# Substitutions in a Nanobody Against an ANTAR Domain-Containing Protein

The target is an ANTAR domain-containing protein from Actinomycetes, and the binder is a nanobody.

Target sequence: MDRNEELERQVAQLKSGLEARGRVGIAIGLMMERYHLADEQAFELLVRISQAENRKLKIIAEEIIGGRDVSAGSEGPEA

Starting nanobody sequence: QVQLQESGGGLVQAGDSLRLSCAASGRTSSKYDLGWFRQAPGKEREFVAGIRWSSGSTHYADFVKGRFTISRDNVKNTVYLQMNSLKPEDTAVYYCAATPQGLDIRDEALYLYWGQGTQVTVSS

Predicted complex (target, then binder):
């Protein structure tokens, strides 16, 4: 692999990383608005979900952007 | 930042009762709901019970079947898990955990703060 091909690969990797950070930021903002969370709570929650499901942070972020809802599905006491 | 400390674990016989406590401190507990989880050796951690801090409403895993009761003391900022009719299958480390209010209380992934756990061992 010549030097130009290596540089092109490195640039692509950096662009992919920047895009992922942008999508995570959007997901954080959506979570803050939807669930009345502080930014640190939203970020911690996103990281926690990523760790619990053993899935990359960007993937969880894309699901949130796509409408994944983490609000309570069952309110009230269990009868 | 919420700090959680469990207590009340120990070694008991099948059929015995045990009460676990979880003391919450730090930033206001009114922003969080509390739950109990357990993890037996070699198994995944599982939801046991949860309580909505403001309403007091309670939620239980199906395997509890009325044997465990979760309750709270708002003055002490403490949540209790009363465990009756204990079985060897209940042997696990029990964790207290906190999740922001209004989220799915059964979903472990949504719990931000966790205690260190307290061991419960039920011998036959």
């Amino acid at each position: 692999m010549d030097r130009n091909e290596e540089l092109e690969r490195q640039v692509a990797q950096l662009k992919s990383g920047l895009e992922a950070r942008g999508r995570v930021g959007i997901a954080i903002g959506l979570m803050m608005e939807r669930y009345h969370l502080a930014d640190e709570q939203a970020f911690e929650l996103l990281v926690r979900i990523s760790q619990a499901e053993n899935r990359k942070l960007k993937i969880i972020a894309e699901e949130i952007i796509g409408g994944r809802d983490v609000s309570a599905g069952s309110e009230g006491p269990e009868a | 930042q919420v700090q959680l400390q469990e207590s009340g674990g120990g070694l008991v016989q099948a059929g015995d009762s045990l009460r676990l406590s979880c003391a919450a401190s730090g930033r206001t507990s009114s922003k969080y709901d509390l739950g109990w989880f357990r993890q037996a050796p070699g198994k995944e951690r599982e939801f046991v019970a949860g309580i909505r801090w403001s309403s007091g409403s309670t939620h239980y895993a199906d395997f509890v079947k009325g044997r465990f009761t979760i309750s709270r003391d708002n003055v002490k900022n403490t949540v209790y898990l009363q465990m009756n009719s204990l079985k060897p299958e209940d042997t696990a480390v029990y964790y207290c955990a906190a999740t922001p209010q209004g989220l799915d209380i059964r979903d472990e992934a949504l719990y931000l703060y966790w205690g260190q756990g307290t061991q419960v061992t039920v011998s036959s």

Every structure and outcome below is a structure prediction model's output, and none has been checked by experiment. Residues are numbered sequentially along each chain as shown.

## CDR2 and the end of CDR3

The first variant combines Ser57→Asp in the binder's CDR2 with Leu112→Val near the end of its CDR3. It is predicted to bind more weakly than the starting design, which therefore remains the reference. Neither design is placed on the target with any confidence, so there are no dependable contacts to compare at either position. Asp brings a negative charge and Val a smaller greasy side chain, but the structures do not show whether either property is responsible.

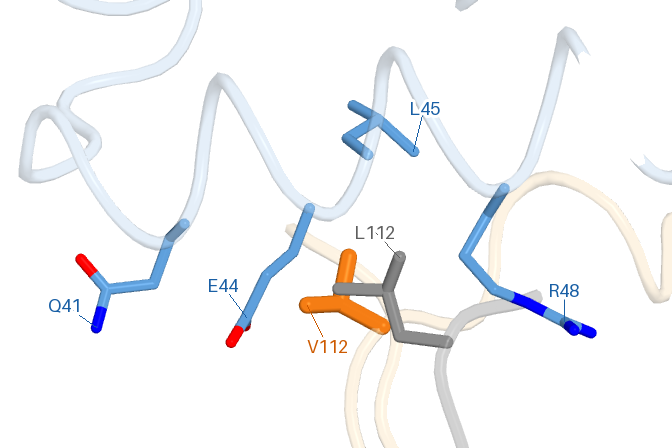
Close-up of Leu112→Val, with the old side chain in gray, the new one in orange and the target's Gln41, Glu44, Leu45 and Arg48 in blue. Only one of the repeated predictions is pictured each time, with dashes for its possible hydrogen bonds; the description keeps to bonds found in a majority of the models.

The next variant joins Ala109→Glu and Leu112→Ile, both in CDR3. Its predicted affinity decreases relative to the reference, and the starting design is kept again. The model still finds no trustworthy placement, before or after the change. Glu is larger than Ala and charged, while Ile is as greasy as Leu but differently shaped. With no reliable contacts and two changes made together, the result stays unexplained.

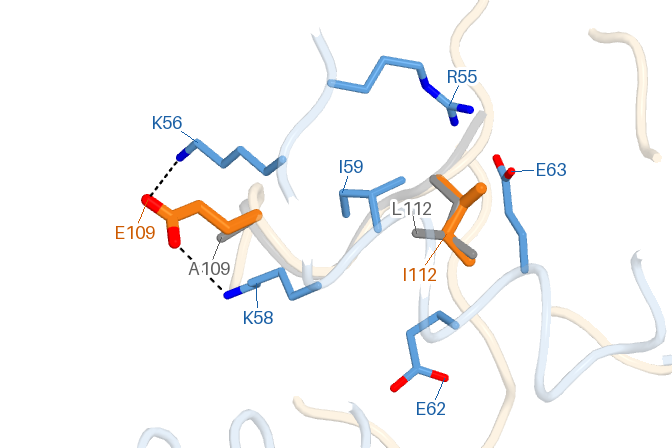
Close-up of Leu112→Ile and Ala109→Glu, with the old binder laid onto the new pose, beside the target's Arg55, Lys56, Lys58, Ile59, Glu62 and Glu63.

## CDR3 along its length

Four CDR3 substitutions are made together in the starting design: Pro100→Asn + Gly102→Tyr + Glu108→Gln + Tyr113→Arg. The variant outperforms the reference in silico, and all four are carried forward in a new reference. The binder now has a confident placement, where the old residues had none. The Asn100 side chain hydrogen-bonds to the backbone of the target's Tyr35 and His36, and the residue also lies against Leu37. Tyr102 rests on the target's Tyr35, His36 and Pro77, and its backbone pairs with that of Ala72. Arg113 forms a salt bridge with the target's Glu44, while Gln108 has no lasting contact. The new side chains plausibly help by offering polar, aromatic and positively charged groups, but the credit cannot be divided among them here.

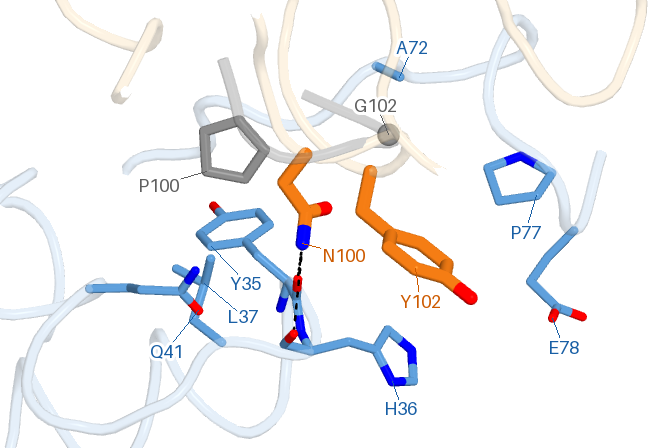
Close-up of Gly102→Tyr and Pro100→Asn near the target's Tyr35, His36, Leu37, Gln41, Ala72, Pro77 and Glu78.

The following variant makes one change to that reference, Tyr102→Leu. Predicted binding weakens by a large margin, so Tyr102 stays. In the reference, this residue covers the target's Tyr35, His36 and Pro77 and shares a backbone hydrogen bond with Ala72. With Leu, the confident placement disappears and no contact can be relied on. Leu is greasy but not aromatic, which suggests that the ring itself matters beside the target's Tyr35 and His36. Because nothing else changes, the loss can be assigned to this position.

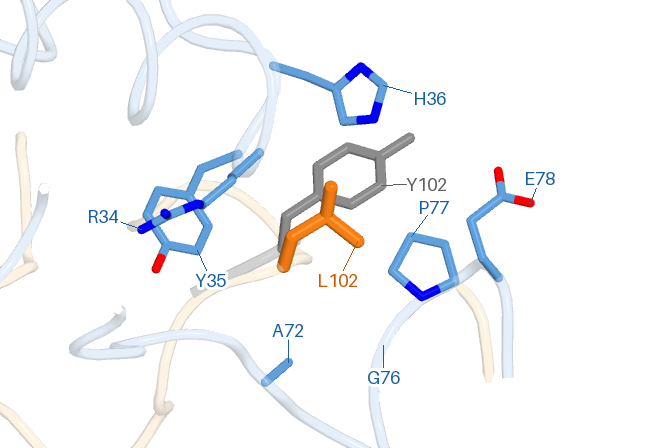
Close-up of Tyr102→Leu, with the variant laid onto the earlier design's pose, near the target's Arg34, Tyr35, His36, Ala72, Gly76, Pro77 and Glu78.

## The middle of CDR3 and the target's loop

Another single substitution, Asp104→Asn, sits in the middle of CDR3. By the model, this variant is more likely to bind than the reference, and Asn104 is carried forward. Asp104 offers only a backbone-to-backbone hydrogen bond with the target's Val70. Asn104 keeps that bond, adds one to Ser74 and settles against Glu75. Elsewhere, the binder's Arg52 gains a salt bridge with Glu75, while Asn100 loses its contact with Leu37. A likely reason for the improvement is that Asn removes a negative charge close to the target's own negative Glu75.

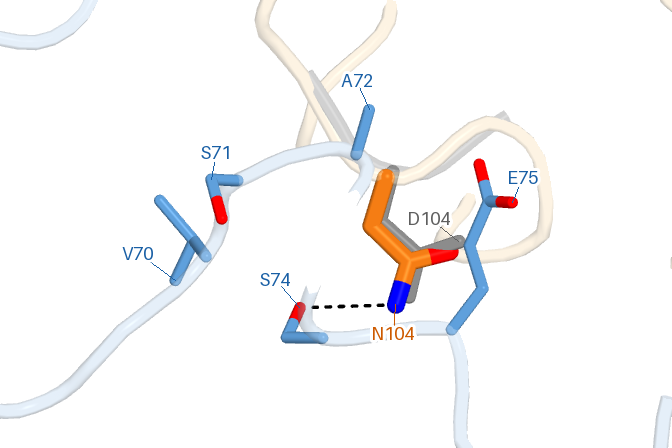
Close-up of Asp104→Asn near the target's Val70, Ser71, Ala72, Ser74 and Glu75.

Ser29→Phe in CDR1 is then paired with Asp107→Lys in CDR3. The pair is predicted to strengthen binding, and both substitutions join the reference. Position 29 has no lasting target contact with either residue. Asp107 has none either, but the Lys107 side chain hydrogen-bonds to the backbone of the target's Val70 and Ala72. Nearby, the binder's His59 side chain gains a hydrogen bond to the backbone of Glu75. Asn104 exchanges its backbone pairing with Val70 for hydrogen bonds to Ser71, and Leu112 loses its contact with Glu44. Lys is longer than Asp and oppositely charged, which may let it use this stretch of backbone. The contacts point toward Lys107, though the pair was not separated.

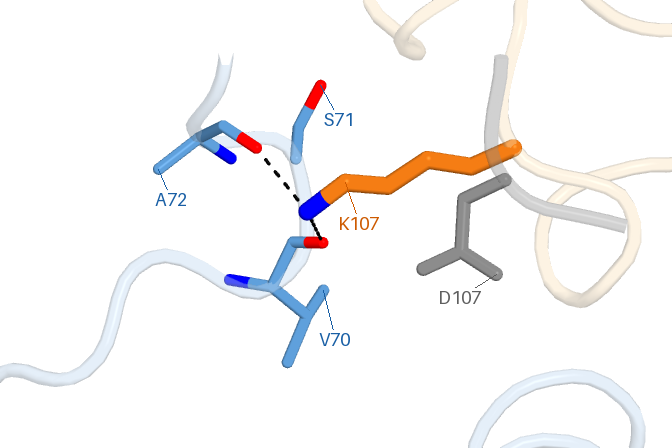
Close-up of Asp107→Lys near the target's Val70, Ser71 and Ala72.

## CDR3 against the target's helices

Next come neighboring CDR3 substitutions, Tyr111→Leu + Leu112→Trp. The variant underperforms the reference in silico by a wide margin, and neither change is kept. In the reference, Tyr111 makes only light contact with the target's Leu45 and Arg48, whereas Leu112 nestles against Leu37, Gln41 and Leu45. The variant has no dependable placement, so its own contacts cannot be read. Trp is much bulkier than Leu and may not fit in the same space, but the two changes cannot be told apart.

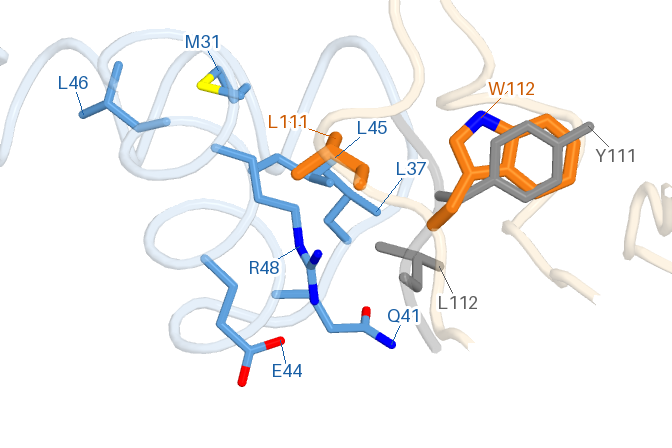
Close-up of Leu112→Trp and Tyr111→Leu, with the variant laid onto the earlier design's pose, near the target's Met31, Leu37, Gln41, Glu44, Leu45, Leu46 and Arg48.

Two further CDR3 positions change in Ile105→Leu + Arg113→Ser. Predicted affinity decreases sharply, and the reference stands. There, Ile105 lies against the target's Glu75 and its backbone hydrogen-bonds to that residue, while Arg113 holds a salt bridge with Glu44. No confident pose survives the double change. Ser has no charge with which to answer Glu44, whereas Leu closely resembles Ile. The loss of Arg113 is therefore the more plausible cause, though not an isolated one.

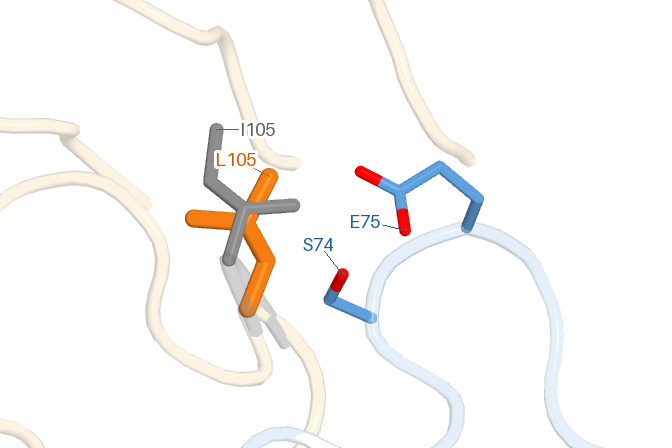
Close-up of Ile105→Leu near the target's Ser74 and Glu75.

Ala109→Asp is tried alone, where CDR3 faces a target helix. The model predicts binding about equal to the reference, which is retained with Ala109. Ala109 sits against the target's Arg48 and Ile49. Asp109 makes only glancing contact with Leu45, Arg48, Ile49 and Ala52, and the binder's neighboring Leu110 loses its hold on Ile49. One possible reading is that a negative charge near Arg48 offsets the poorer match to greasy neighbors.

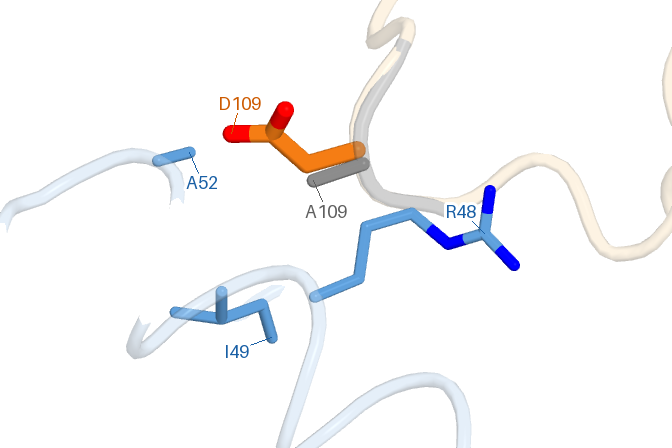
Close-up of Ala109→Asp near the target's Arg48, Ile49 and Ala52.

Leu103→Pro and Tyr111→Phe, both in CDR3, are introduced together. This variant is much less likely to bind, by the model, and the reference is unchanged. Leu103 fits against the target's Tyr35 and Leu45, and Tyr111 lightly brushes Leu45 and Arg48. Neither replacement has a contact that can be trusted. Phe keeps the aromatic ring of Tyr, while Pro swaps Leu's flexible side chain for a small rigid ring. That makes position 103 the likelier source of trouble, without proving it.

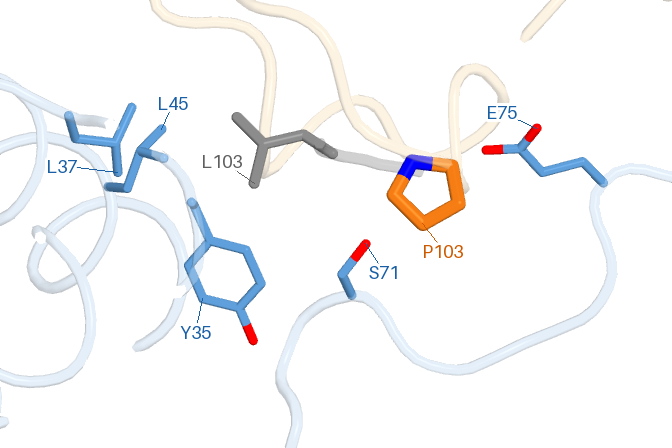
Close-up of Leu103→Pro, with the variant laid onto the earlier design's pose, near the target's Tyr35, Leu37, Leu45, Ser71 and Glu75.

## CDR2 beside CDR3

The substitutions Arg52→Ser in CDR2 and Tyr111→Glu in CDR3 form the next variant. It is predicted to bind far more weakly, so both original residues remain in the reference. Arg52 makes a salt bridge with the target's Glu75, and Tyr111 touches Leu45 and Arg48 only lightly. The model no longer places the binder with confidence. Ser cannot replace the positive charge facing Glu75, a reasonable explanation that remains tentative because position 111 changes too.

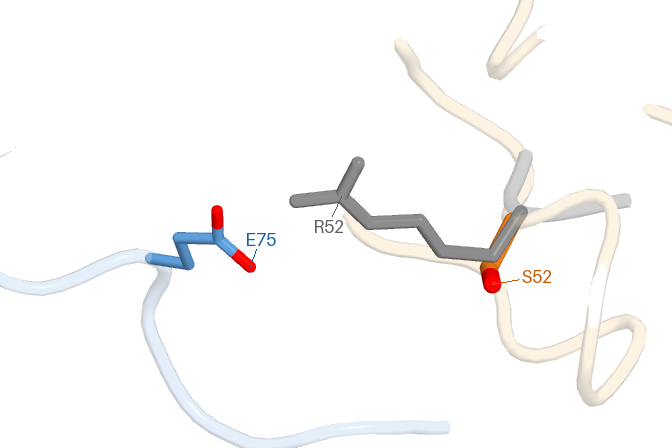
Close-up of Arg52→Ser, with the variant laid onto the earlier design's pose, near the target's Glu75.

A broader variant carries Ser57→Pro + His59→Gln in CDR2 and Tyr102→Glu + Leu112→Phe in CDR3. Predicted binding weakens greatly, and none of the four is adopted. In the reference, Ser57 lies against the target's Glu78, and the His59 side chain hydrogen-bonds to the backbone of Glu75. Tyr102 covers Tyr35 and His36, while Leu112 fills a place beside Leu37, Gln41 and Leu45. No reliable version of these contacts remains. Glu replaces an aromatic ring with a charge at position 102, which may contribute, but four simultaneous changes leave the blame shared.

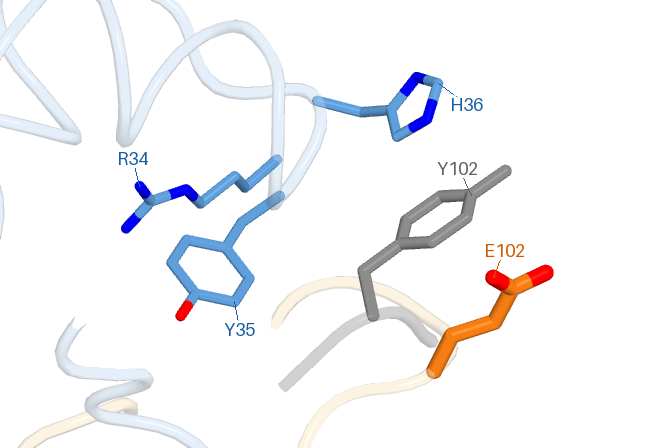
Close-up of Tyr102→Glu, with the variant laid onto the earlier design's pose, near the target's Arg34, Tyr35 and His36.

## CDR3 over the target's loop

Asn104→Ile is combined with Ala109→Gln in CDR3. The variant falls far below the reference in predicted affinity, and Asn104 and Ala109 stay. The Asn104 side chain hydrogen-bonds to the backbone of the target's Ser71 and Gly73, its own backbone bonds to Ser71, and the residue also lies against Ser71 and Glu75. Ala109 contacts Arg48 and Ile49. With both replaced, the pose is no longer dependable. Ile's side chain cannot form hydrogen bonds, so it would forfeit part of this network, although the larger Gln109 may also play a role.

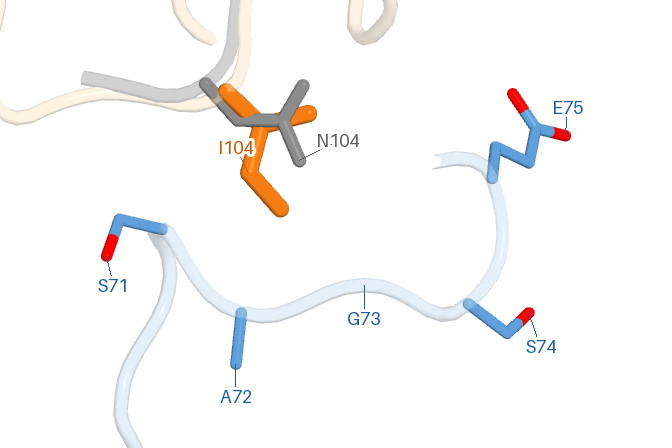
Close-up of Asn104→Ile near the target's Ser71, Ala72, Gly73, Ser74 and Glu75.

Tyr102→Arg is a single substitution in CDR3. It is predicted to weaken binding severely, and Tyr102 is retained. The Tyr side chain rests on the target's Tyr35 and His36; with Arg, no placement is confident enough to show a substitute contact. Arg is long and positively charged but has no aromatic ring. Like Leu at this position, it appears unable to replace Tyr.

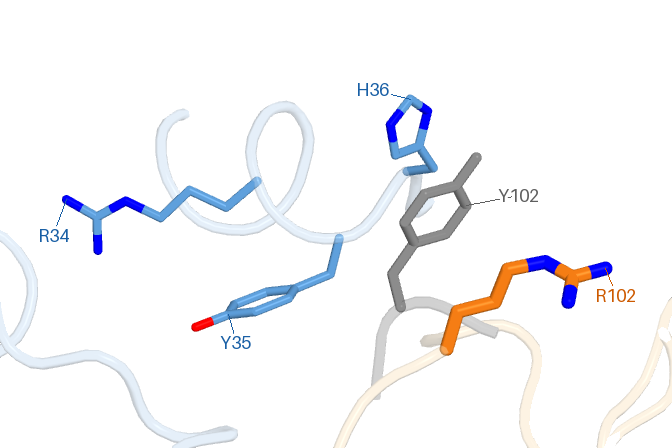
Close-up of Tyr102→Arg, with the variant laid onto the earlier design's pose, near the target's Arg34, Tyr35 and His36.

## The two ends of CDR3

Asn100→Pro and Lys107→Arg are now made together in CDR3. In silico, the variant performs far worse than the reference, which keeps Asn100 and Lys107. This time the contacts can still be read. Pro100 touches the target's Leu37 but gives up the Asn side chain's hydrogen bond to the backbone of Tyr35. Arg107 retains a hydrogen bond to the backbone of Val70, loses the one to Ala72, and gains a salt bridge with Glu53 while sitting near the like-charged Arg68. The binder's Leu110 and Leu112 gain contacts with the helices, but His59 loses its hydrogen bond to Glu75 and Tyr102 comes away from Tyr35 and His36. Pro's nonpolar side chain cannot replace Asn's hydrogen bond, which may be part of the cause; the two substitutions are not separated.

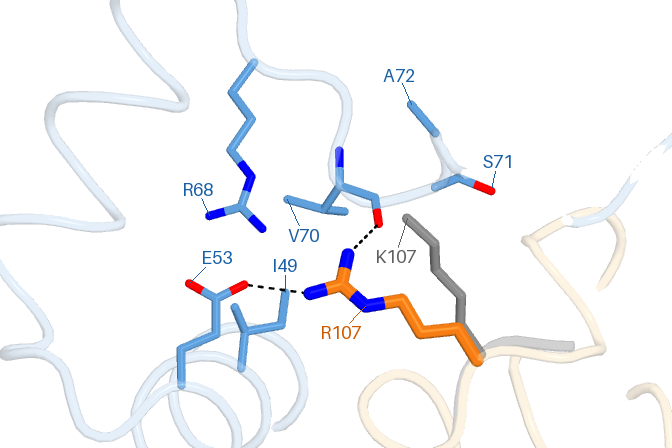
Close-up of Lys107→Arg near the target's Ile49, Glu53, Arg68, Val70, Ser71 and Ala72.

The next variant joins Arg52→Asp in CDR2 with Leu110→Tyr + Leu112→Phe + Arg113→Ile in CDR3. Its predicted affinity drops steeply, and the reference remains as it was. Arg52 and Arg113 form salt bridges with the target's Glu75 and Glu44, respectively. Leu110 lies against Ile49, Val70 and Ser71, while Leu112 meets Leu37, Gln41 and Leu45. The variant has no confident pose. Removing both positive charges, one in favor of a negative Asp, is a poor match for two acidic partners, though the changes at 110 and 112 may also matter.

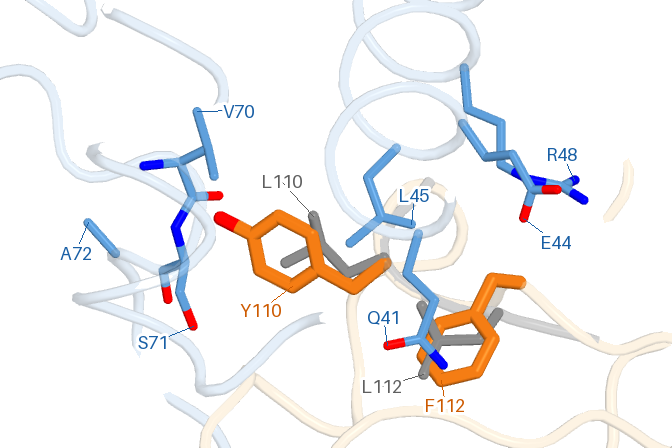
Close-up of Leu110→Tyr and Leu112→Phe, with the variant laid onto the earlier design's pose, near the target's Gln41, Glu44, Leu45, Arg48, Val70, Ser71 and Ala72.

Lys107→Asn + Leu112→Phe is a further CDR3 pair. The variant is far less likely to bind than the reference, by the model, and neither substitution is carried forward. The Lys107 side chain hydrogen-bonds to the backbone of the target's Val70 and Ala72, and Leu112 contacts Leu37, Gln41 and Leu45. Neither set of contacts can be recovered from the variant's uncertain placement. Asn is shorter than Lys and uncharged, so it may not reach the same backbone, but Phe112 could be equally important.

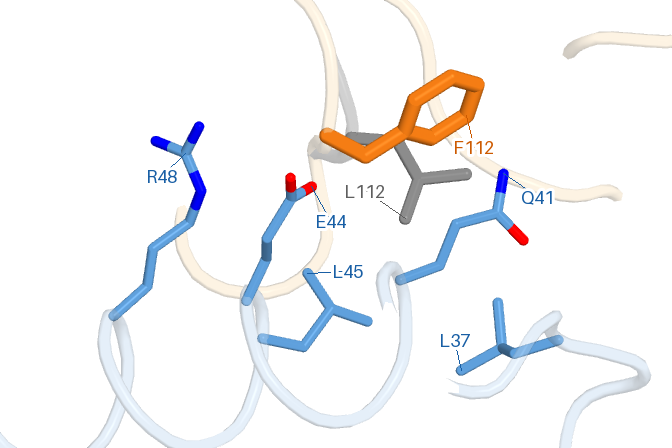
Close-up of Leu112→Phe, with the variant laid onto the earlier design's pose, near the target's Leu37, Gln41, Glu44, Leu45 and Arg48.

## CDR1 and the edge of CDR2

Tyr32→Ile in CDR1 is joined by Thr58→Ile in CDR2. The variant is predicted to bind more tightly than the reference, and both substitutions are carried forward. Position 32 has no lasting target contact before or after. Thr58 pairs with the target's Ala79 through backbone hydrogen bonding; Ile58 keeps that pairing and also lies against Ala79. Meanwhile, Leu112 gains contact with Glu44 and loses Leu37. Ile is greasier than Thr and plausibly suits Ala79 better, but the effect of position 32 is not isolated.

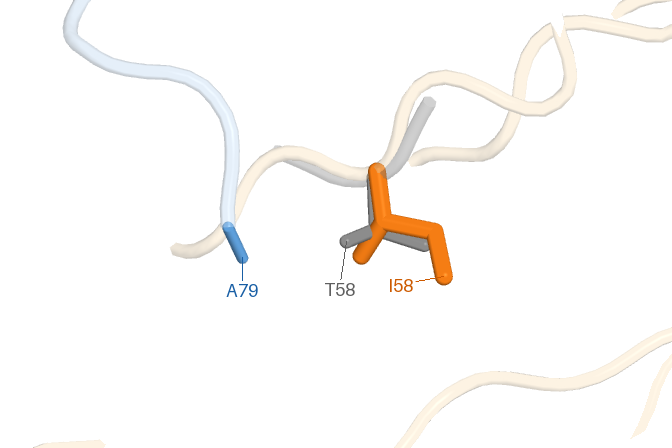
Close-up of Thr58→Ile near the target's Ala79.

This last variant is the best design overall, and it is predicted to bind far better than the starting nanobody.

Final nanobody sequence: QVQLQESGGGLVQAGDSLRLSCAASGRTFSKIDLGWFRQAPGKEREFVAGIRWSSGSIHYADFVKGRFTISRDNVKNTVYLQMNSLKPEDTAVYYCAATNQYLNIRKQALYLRWGQGTQVTVSS

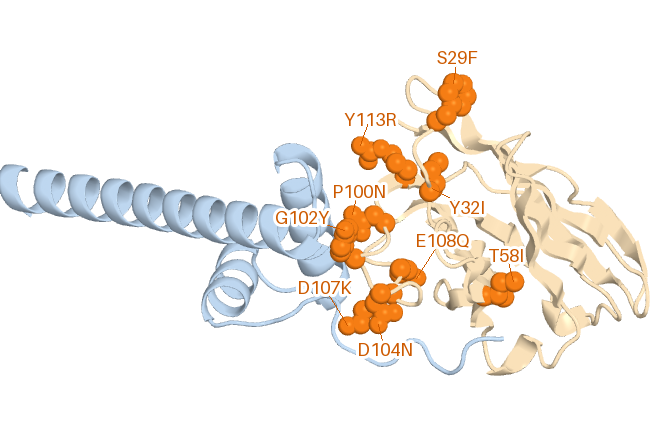
The whole final complex, with the target in pale blue, the binder in pale orange and the side chains that differ from the start as orange spheres.

## What this target wants from a binder

The predictions favor an aromatic residue at binder position 102, against the target's Tyr35 and His36. This is the clearest lesson, since Leu and Arg each fail there alone. They also favor Asn over Asp at 104, beside the target's Ser71, Gly73 and Glu75; Ile there fares badly, but only alongside another change.

Positive charge appears useful at 52 and 113, facing the target's Glu75 and Glu44, and at 107, where Lys reaches the backbone of Val70 and Ala72. Asn100 adds a polar contact with the backbone of Tyr35. Support for these four choices comes from combined substitutions, so it is less certain.

Greasy side chains of moderate size seem to suit 103, 110 and 112 along the helices and nearby loop, and Ile suits 58 beside Ala79. At 112, Val, Ile, Phe and Trp all accompany weaker predictions, but never alone. Position 109 tolerates Asp with little predicted change, while the larger Glu and Gln appear only in weaker combinations.

On this evidence, the choices to avoid are a non-aromatic residue at 102, a negative charge at 104 and, more tentatively, the loss of positive charge at 52, 107 or 113 and bulky aromatic replacements at 112.